# Redesigning a nanobody against a bacterial monooxygenase

A lone phenylalanine is the only aromatic residue in a site made mostly of a helix and a beta strand. The site belongs to our target, an antibiotic biosynthesis monooxygenase from Sphingomonadales. Every structure and binding effect described here is computed rather than measured.

Target sequence: MIIITGSASIAEESMAEALRIGCEHSARSRSEPGCISHNCYIDAEDRNVIRFYEQWQDMAAVQGHFAVPESQQFVGQINALADSPPKIELFRAEALDAPF

Starting nanobody: QVQLQESGGGLVQPGSSLRLSCAASGFTLEVVSEHWVRQAPGKGPEWVSIIGDDGSSINYATSVKGRFSISRDNPSKTLYLQMNSLRPEDSAVYYCARFRKLPSDDPDRVTFEVYRGQGTQVTVSS

Co-folded model of the target and the binder:
């Protein structure tokens, strides 16, 4: 399983547009092959930070996701609205059972 | 500190060509891809084109495909956008952007940051 996290700092006047773009991107991404989850959030402690949390079956699904033109458009749009470099992290991860 | 500087914009007539340039300074660490984005007044940002770090992974937005060409000169670290057959709807501020992979000694974690410049204005009107 691959976990992707994304974050961007967005000026207050641009936050409504960033959220619209982010929610549309998450909704479209959830229908892609190998997408387990994809959601857009506002940081509860910093209302100028948009965050993404994504789960993908494998790296092949992630590679397919990044090759989608609408995903490339999304990254470009968020970067244009951001007031500092957006950050993207990928993690190789395995779901765990409860120890109790 | 990364600095990106776009240039080559201007006021031109429909059907004209322009070549935009994007120069980088401040560091030369792992750049994995570069792209152009544009923003017209009163509109949201629109992705235009992407090129991979080896120059082989190239893609375009449908609205510019066949008219625009992305390229880079590795020795000068300069990104280019050749814009042919310009239309009034191509009028926008054009930004270059670069994906930078951050150093990591964790094989199970990859981190990227995305940088952009201040933009160059392109205006297409008769």
């Amino acid at each position: 399983m691959i976990i992707i996290t994304g974050s961007a700092s967005i000026a207050e006047e641009s936050m409504a547009e960033a959220l619209r773009i982010g929610c549309e991107h998450s909704a479209r991404s959830r229908s892609e092959p190998g997408c387990i989850s994809h959601n857009c959030y506002i940081d509860a402690e910093d209302r100028n930070v948009i965050r993404f949390y994504e789960q993908w079956q494998d790296m092949a699904a992630v590679q397919g996701h990044f090759a989608v033109p609408e995903s490339q458009q999304f990254v470009g749009q968020i970067n244009a609205l951001a007031d500092s470099p957006p950050k993207i992290e990928l993690f190789r991860a395995e779901a765990l059972d409860a120890p109790f | 500190q990364v600095q990106l500087q776009e240039s080559g914009g201007g006021l031109v007539q429909p059907g004209s060509s322009l070549r935009l340039s994007c120069a980088a300074s401040g560091f030369t660490l792992e750049v994995v891809s570069e792209h152009w984005v544009r923003q017209a007044p009163g509109k949201g940002p629109e992705w235009v084109s992407i090129i991979g770090d080896d120059g082989s992974s190239i893609n375009y937005a449908t609205s510019v495909k066949g008219r625009f060409s992305i390229s880079r000169d590795n020795p000068s670290k300069t990104l280019y956008l050749q814009m042919n057959s310009l239309r009034p709807e191509d009028s926008a501020v054009y930004y270059c952007a670069r994906f930078r992979k951050l150093p990591s000694d964790d094989p199970d974690r990859v981190t990227f940051e995305v940088y952009r410049g201040q933009g160059t204005q392109v205006t297409v009107s008769s």

Numbering runs sequentially along each chain, without an antibody scheme. In the starting model, the binder's Val37, Pro45, Trp47 and Ile50 rest on the target helix between Gln72 and Leu81. The binder's long CDR3 loop runs alongside the strand, where its residues 108, 110, 112 and 114 form backbone hydrogen bonds with target Arg92, Leu90, Ile88 and Pro86, respectively. Each design is built from, and compared with, the best so far, called the working design.

1. Problem: What does R109K+F112Y do in CDR3? Solution: Predicted binding is about the same, so the starting nanobody remains the working design. Like arginine, Lys109 forms a salt bridge with target Glu89 and lies against Phe91, though it no longer sits near the like charge of Lys87. Tyr112 preserves the backbone bond to target Ile88 and the contact with Leu90.

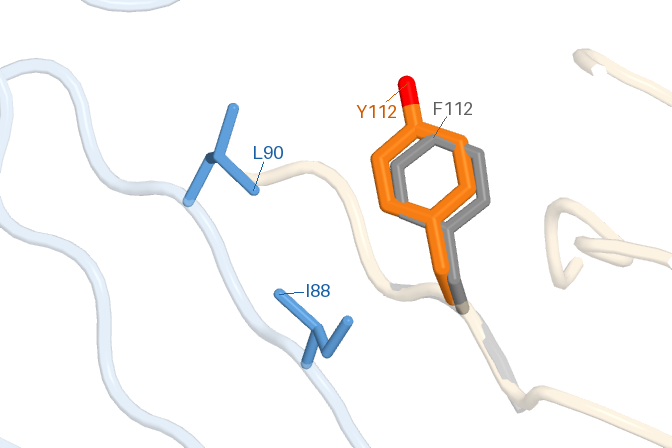
F112Y beside target Ile88 and Leu90, with the old side chain gray, the new one orange and target residues blue. Only one of the repeated predictions is pictured each time, with dashes for its possible hydrogen bonds; the text goes by what most predictions agree on, which may be fewer bonds.

2. Problem: How does D108W+V110R, with two larger CDR3 side chains, fare? Solution: It is predicted to weaken binding and is dropped. Binder position 108 loses its salt bridge and backbone bond with target Arg92, and position 110 loses its backbone bond with Leu90. A salt bridge appears between binder Glu113 and target Lys87, but apparently cannot make up for the loosened strand pairing.

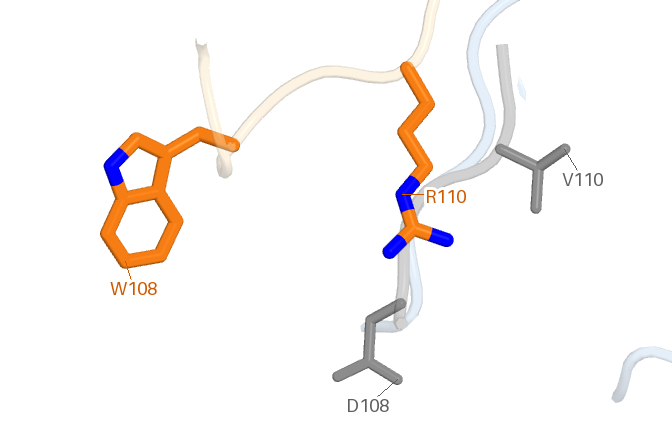
D108W+V110R, with the old binder laid onto the new pose and no target residue close enough to draw.

3. Problem: What happens when F112L replaces a CDR3 ring with a branched chain? Solution: The predicted effect is neutral, and phenylalanine stays. Leu112 holds the backbone bond to target Ile88 while its packing shifts from Leu90 to Ile88. One hydrophobic contact seems to stand in for another.

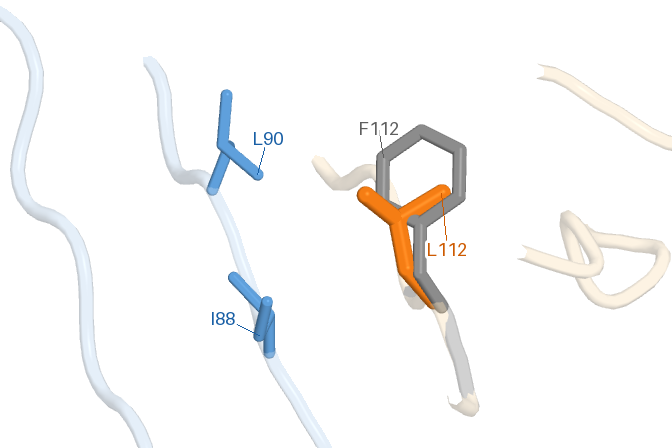
F112L with target Ile88 and Leu90.

4. Problem: What comes of D108N+V114L, at opposite ends of the paired stretch? Solution: Expected affinity hardly moves, and neither substitution is kept. Asn108 trades the salt bridge with target Arg92 for a hydrogen bond, which may compensate for the missing charge. Leu114 leans on target Val75 and Asn79, where valine touches Asn79 and Pro86. Both backbone bonds survive.

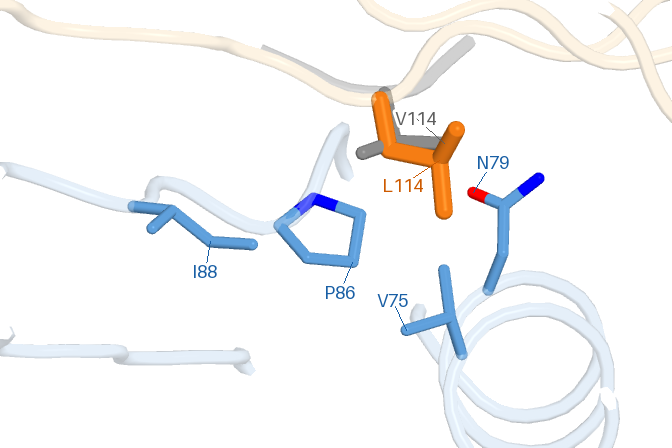
V114L among target Val75, Asn79, Pro86 and Ile88.

5. Problem: What does S33F do in CDR1? Solution: It performs on a par with the working design in silico and is not adopted. Neither serine nor phenylalanine makes lasting contact with the target from this position, although nearby binder His35 now settles against target Val75.

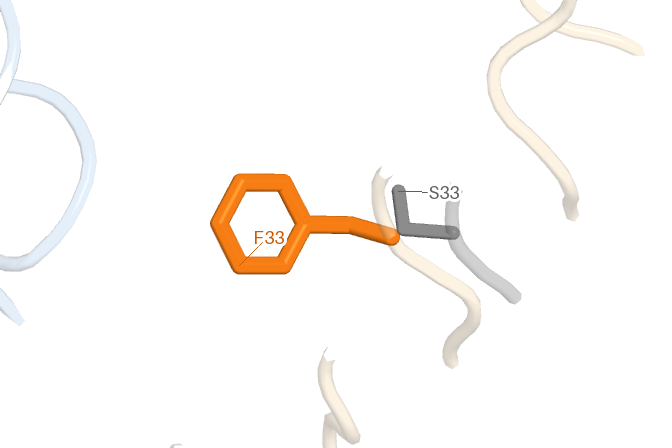
S33F, with no target residue near enough to draw.

6. Problem: How does the CDR3 pair E113Q+V114I compare? Solution: Predicted binding is essentially unchanged, so the working design stands. Binder residue 113 only grazes target Pro85 and Pro86, whether charged or neutral. Ile114 retains valine's contacts and also reaches target Ile88, with no evident benefit from the extra hydrophobic surface.

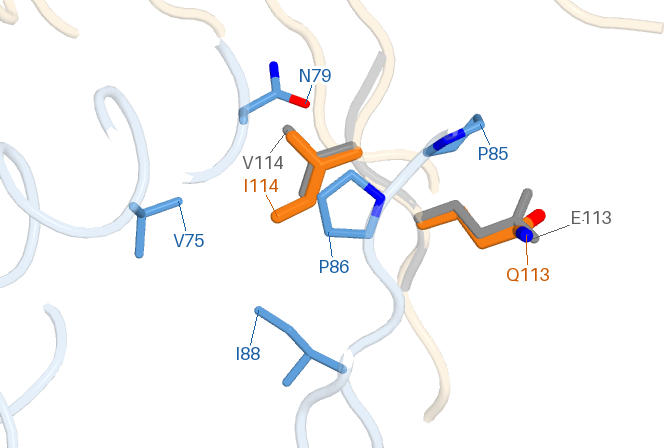
E113Q+V114I with target Val75, Asn79, Pro85, Pro86 and Ile88.

7. Problem: What if V114D puts an acid in this part of CDR3? Solution: It is predicted to strengthen binding greatly and becomes the working design. Valine simply rests against Asn79 on the target helix, whereas Asp114 hydrogen bonds to it through both side chain and backbone, while still pairing with target Pro86. An asparagine amide is a natural partner for a carboxylate, which plausibly explains the gain. Other shifts may contribute: binder Asn59 gains a hydrogen bond to target Gln72, binder Glu113 meets target Lys87, and binder Phe99 leaves target Val75.

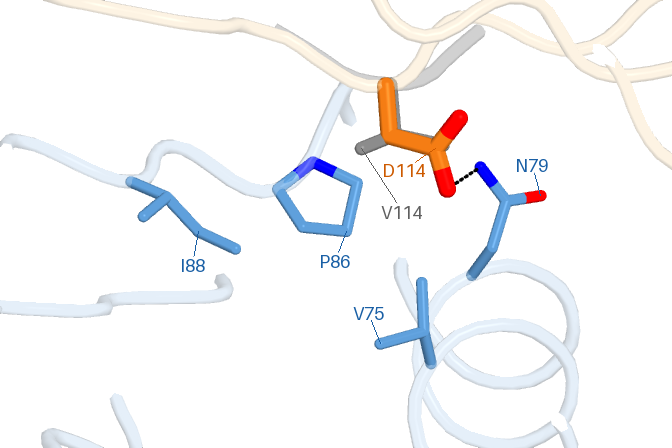
V114D with target Val75, Asn79, Pro86 and Ile88.

8. Problem: What is the effect of a small polar residue in CDR3, V110S? Solution: No real change in affinity is expected, and valine stays. Binder position 110 holds target Leu90 through its backbone, which serine can do equally well. Binder Arg109 also ceases to sit near the positive charge of target Lys87.

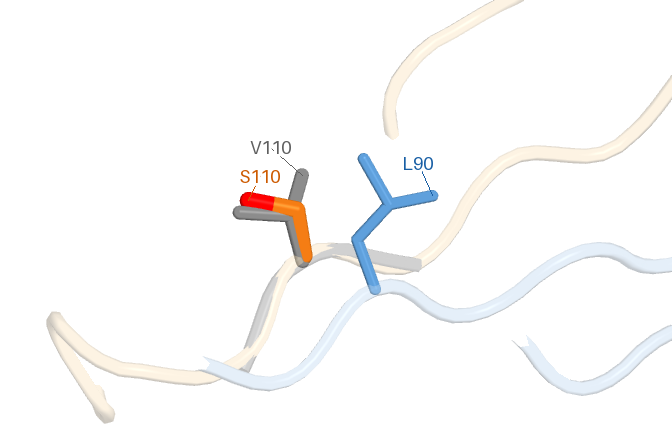
V110S beside target Leu90.

9. Problem: How does another CDR3 acid, F112E, fare? Solution: It is predicted to impair binding severely and is discarded. Phe112 pairs with target Ile88 and covers Leu90, but the glutamate variant cannot be placed reliably on the target, so its contacts are unknown. A likely cause is the cost of burying a charge beside those hydrophobic residues.

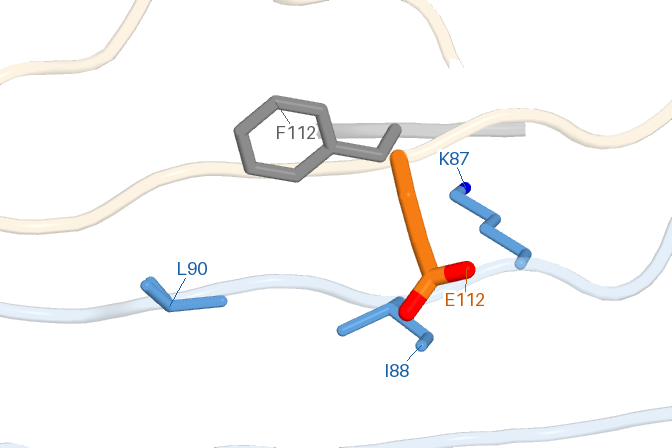
F112E laid onto the earlier design's pose, with target Lys87, Ile88 and Leu90.

10. Problem: What follows from D108K, a charge reversal in CDR3? Solution: The predicted effect is strongly negative, so aspartate is retained. Asp108 has both a backbone bond and a salt bridge with target Arg92. Lysine would bring two positive charges together there, but repulsion remains an inference, because this variant yields no dependable model of the complex.

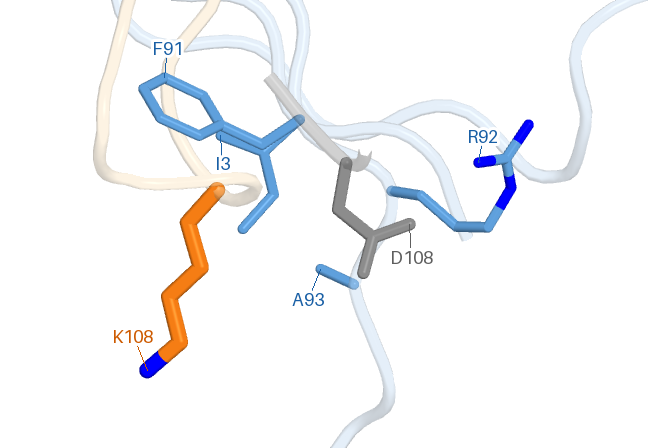
D108K laid onto the earlier design's pose, with target Ile3, Phe91, Arg92 and Ala93.

11. Problem: What does F99Y+Y115V do near the two ends of CDR3? Solution: It underperforms by a wide margin in silico and is set aside. Tyr99 keeps the contact that Phe99 now makes with target Ile88 and adds Val75. Val115 gives up tyrosine's packing against target Pro85 and merely brushes Asn79, while binder Glu113 shifts from target Lys87 to Pro85. Aromatic rings stack well on proline, so losing Tyr115 is a plausible cause, though neither substitution is tested alone.

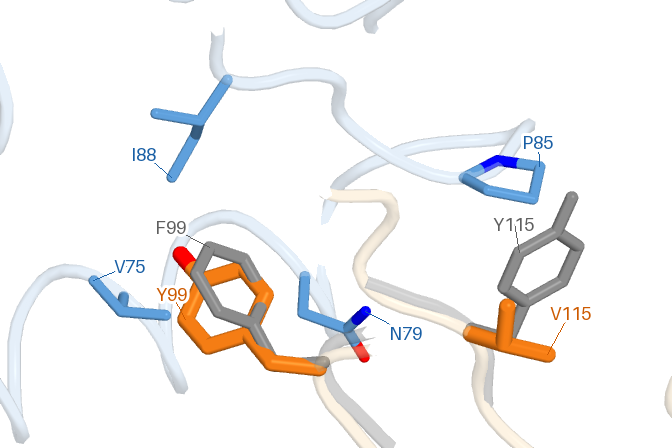
F99Y+Y115V with target Val75, Asn79, Pro85 and Ile88.

12. Problem: What about P107I, just before the paired stretch of CDR3? Solution: It is expected to reduce affinity sharply, and proline stays. Pro107 makes only glancing contact with target Arg92, and the variant has no trustworthy pose, so contacts do not explain the result. Proline's rigidity may help shape the loop for pairing.

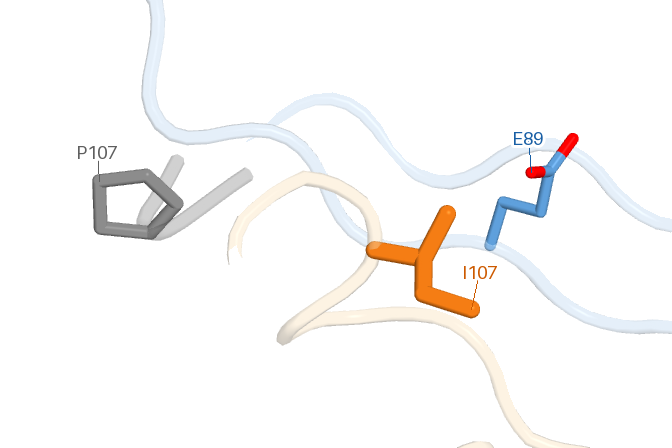
P107I laid onto the earlier design's pose, with target Glu89.

13. Problem: What happens when S33F+V110S combines two earlier substitutions? Solution: The pair is predicted to improve binding, and both join V114D in the working design. Phe33 now skims target Val75, where serine has no lasting contact, and Ser110 keeps the backbone bond to target Leu90. These small differences do not account for the gain. Each substitution is neutral alone, although that comparison for S33F comes before V114D.

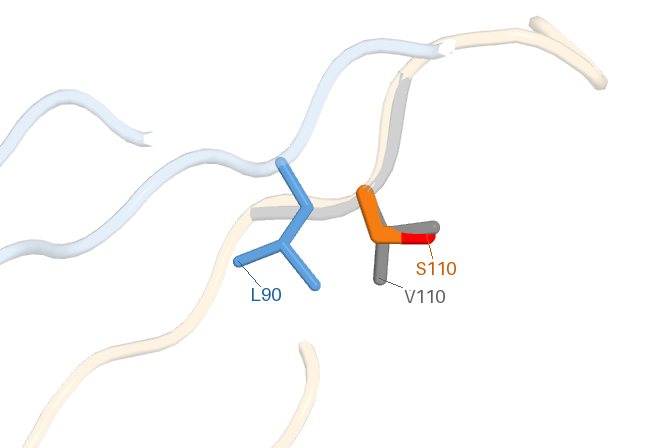
V110S next to target Leu90.

14. Problem: How does CDR3 respond to D108W+F112M? Solution: The pair is predicted to weaken binding substantially and is not kept. Locally, little changes: Trp108 still pairs with target Arg92, and Met112 keeps its backbone bond while touching both target Ile88 and Leu90. The losses lie along the helix, where binder His35 and Trp47 lose contact with target Val75 and Gln72, respectively, and binder Pro45 loses its hydrogen bond to target Gln77. Binder Val37 newly meets target Ala80, so the nanobody's body may have shifted.

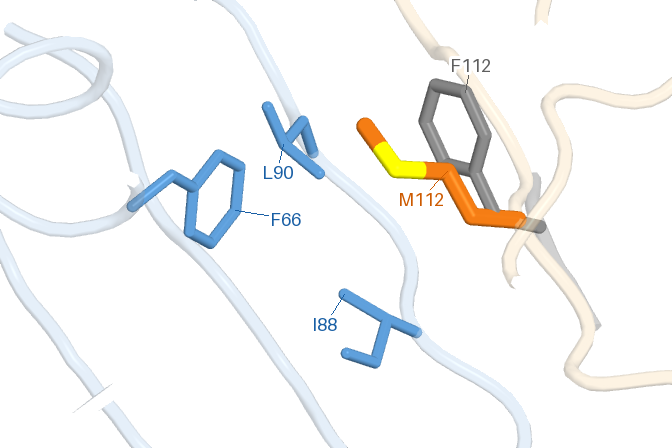
F112M with target Phe66, Ile88 and Leu90.

15. Problem: Where does the CDR3 pair A97H+E113V lead? Solution: Its predicted effect is negative, leaving the working design as it is. His97 presses against target Gly76 and Asn79, where alanine hardly reaches Asn79, and Val113 sits more firmly on target Pro85 than glutamate does. Binder Arg116, however, stops packing against target Asn79. Histidine may crowd that spot, but its effect cannot be separated from valine's.

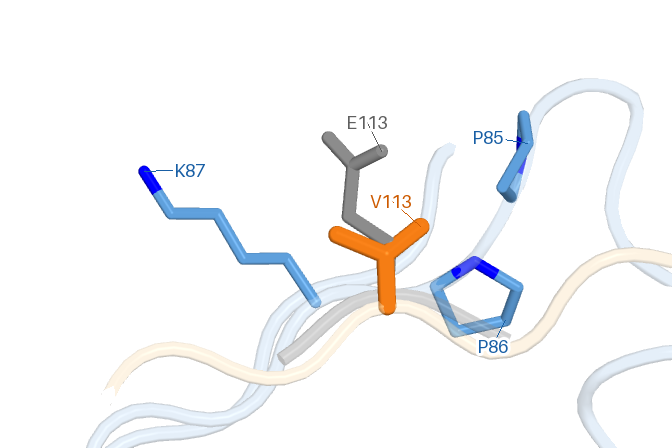
E113V with target Pro85, Pro86 and Lys87.

16. Problem: What does S110A+F112L do in the middle of the paired stretch? Solution: It underperforms in silico and is dropped. The backbone bonds to target Leu90 and Ile88 persist, but Leu112 loses the ring's packing on Leu90. Unlike in design 3, it gains no packing on Ile88 in return, which may explain the difference. Removing the binder's Ser110 hydroxyl could also matter.

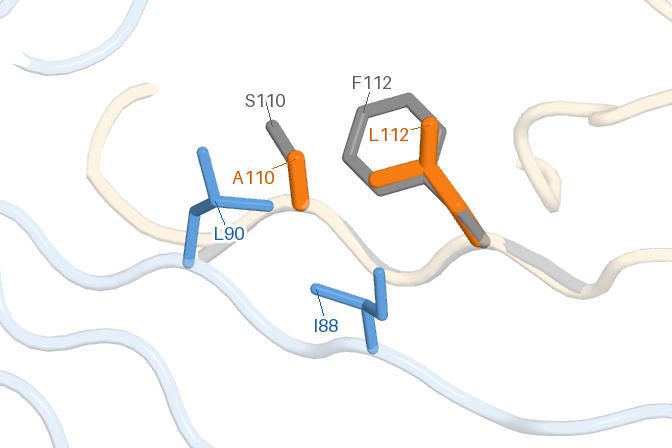
S110A+F112L with target Ile88 and Leu90.

17. Problem: What does F112Y do by itself? Solution: Predicted binding holds level, and phenylalanine remains. Tyrosine makes the same backbone bond with target Ile88 and the same contact with Leu90. As in design 1, the ring seems to do the packing while the hydroxyl is simply tolerated.

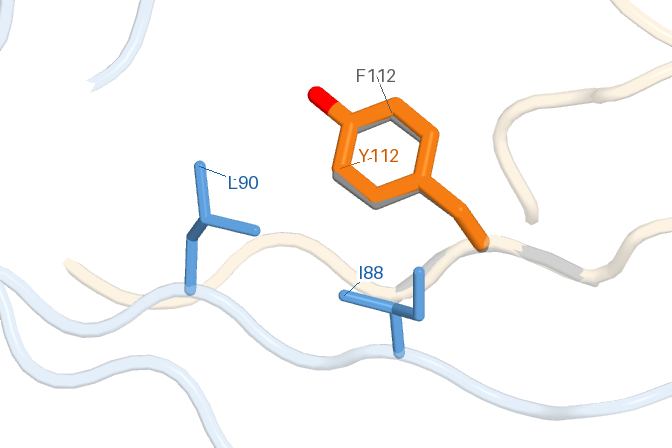
F112Y alongside target Ile88 and Leu90.

18. Problem: How does R109W+D114H, replacing two charged CDR3 residues, compare? Solution: It is expected to reduce affinity greatly and is not adopted. Trp109 still lies on target Phe91, but the salt bridge with Glu89 becomes a hydrogen bond. His114 keeps both backbone bonds and adds packing on target Val75 and Pro86, yet loses the side-chain hydrogen bond to Asn79. Either polar loss, or both, could outweigh the added packing.

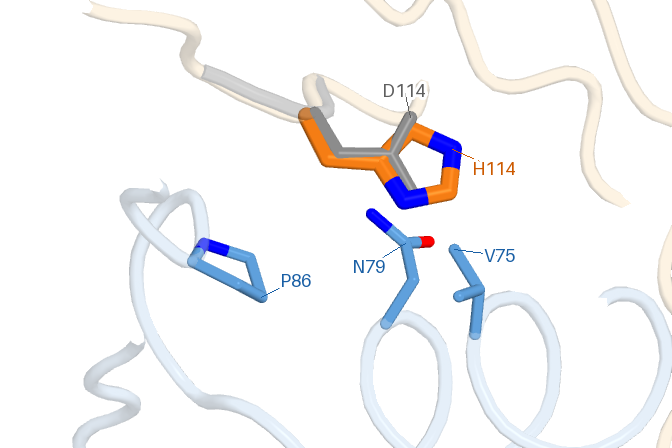
D114H with target Val75, Asn79 and Pro86.

The best design overall is design 13, which carries S33F+V110S+V114D. It far outperforms the starting nanobody in silico, and its interface is modelled with confidence.

Final sequence: QVQLQESGGGLVQPGSSLRLSCAASGFTLEVVFEHWVRQAPGKGPEWVSIIGDDGSSINYATSVKGRFSISRDNPSKTLYLQMNSLRPEDSAVYYCARFRKLPSDDPDRSTFEDYRGQGTQVTVSS

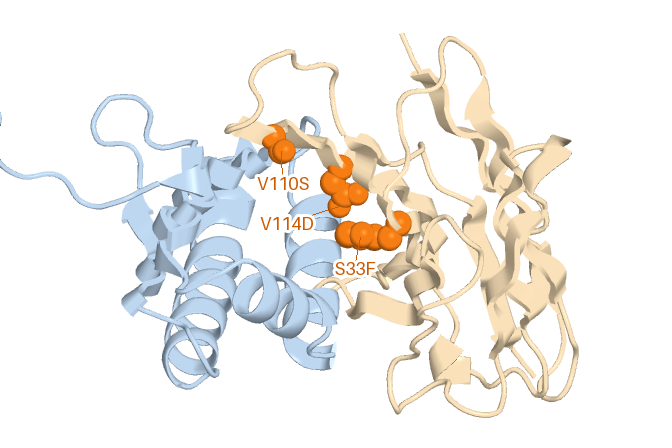
The whole final complex, with the target pale blue, the binder pale orange and side chains that differ from the start as orange spheres.

For this target, the predictions favor a CDR3 whose positions 108, 110, 112 and 114 pair with the target backbone from Arg92 to Pro86, while binder His35, Val37, Pro45, Trp47, Ile50, Asn59 and Arg116 hold the helix. The clearest side-chain preference is aspartate at binder position 114, hydrogen bonded to target Asn79. Designs with larger hydrophobic residues there show no predicted gain.

Binder position 112 suits phenylalanine or tyrosine against target Leu90, with leucine less dependable. Position 108 suits aspartate or asparagine facing target Arg92, and position 109 suits arginine or lysine facing target Glu89. The predictions also favor keeping the binder's Pro107 and probably Tyr115, and including Phe33 and Ser110 together.

The binder substitutions to avoid are glutamate at 112, lysine at 108 and isoleucine at 107, and both designs with tryptophan at 108 also underperform in silico. Extra packing alone is a poor guide here: the predictions favor matching polar partners while keeping both the strand pairing and the helix contacts intact.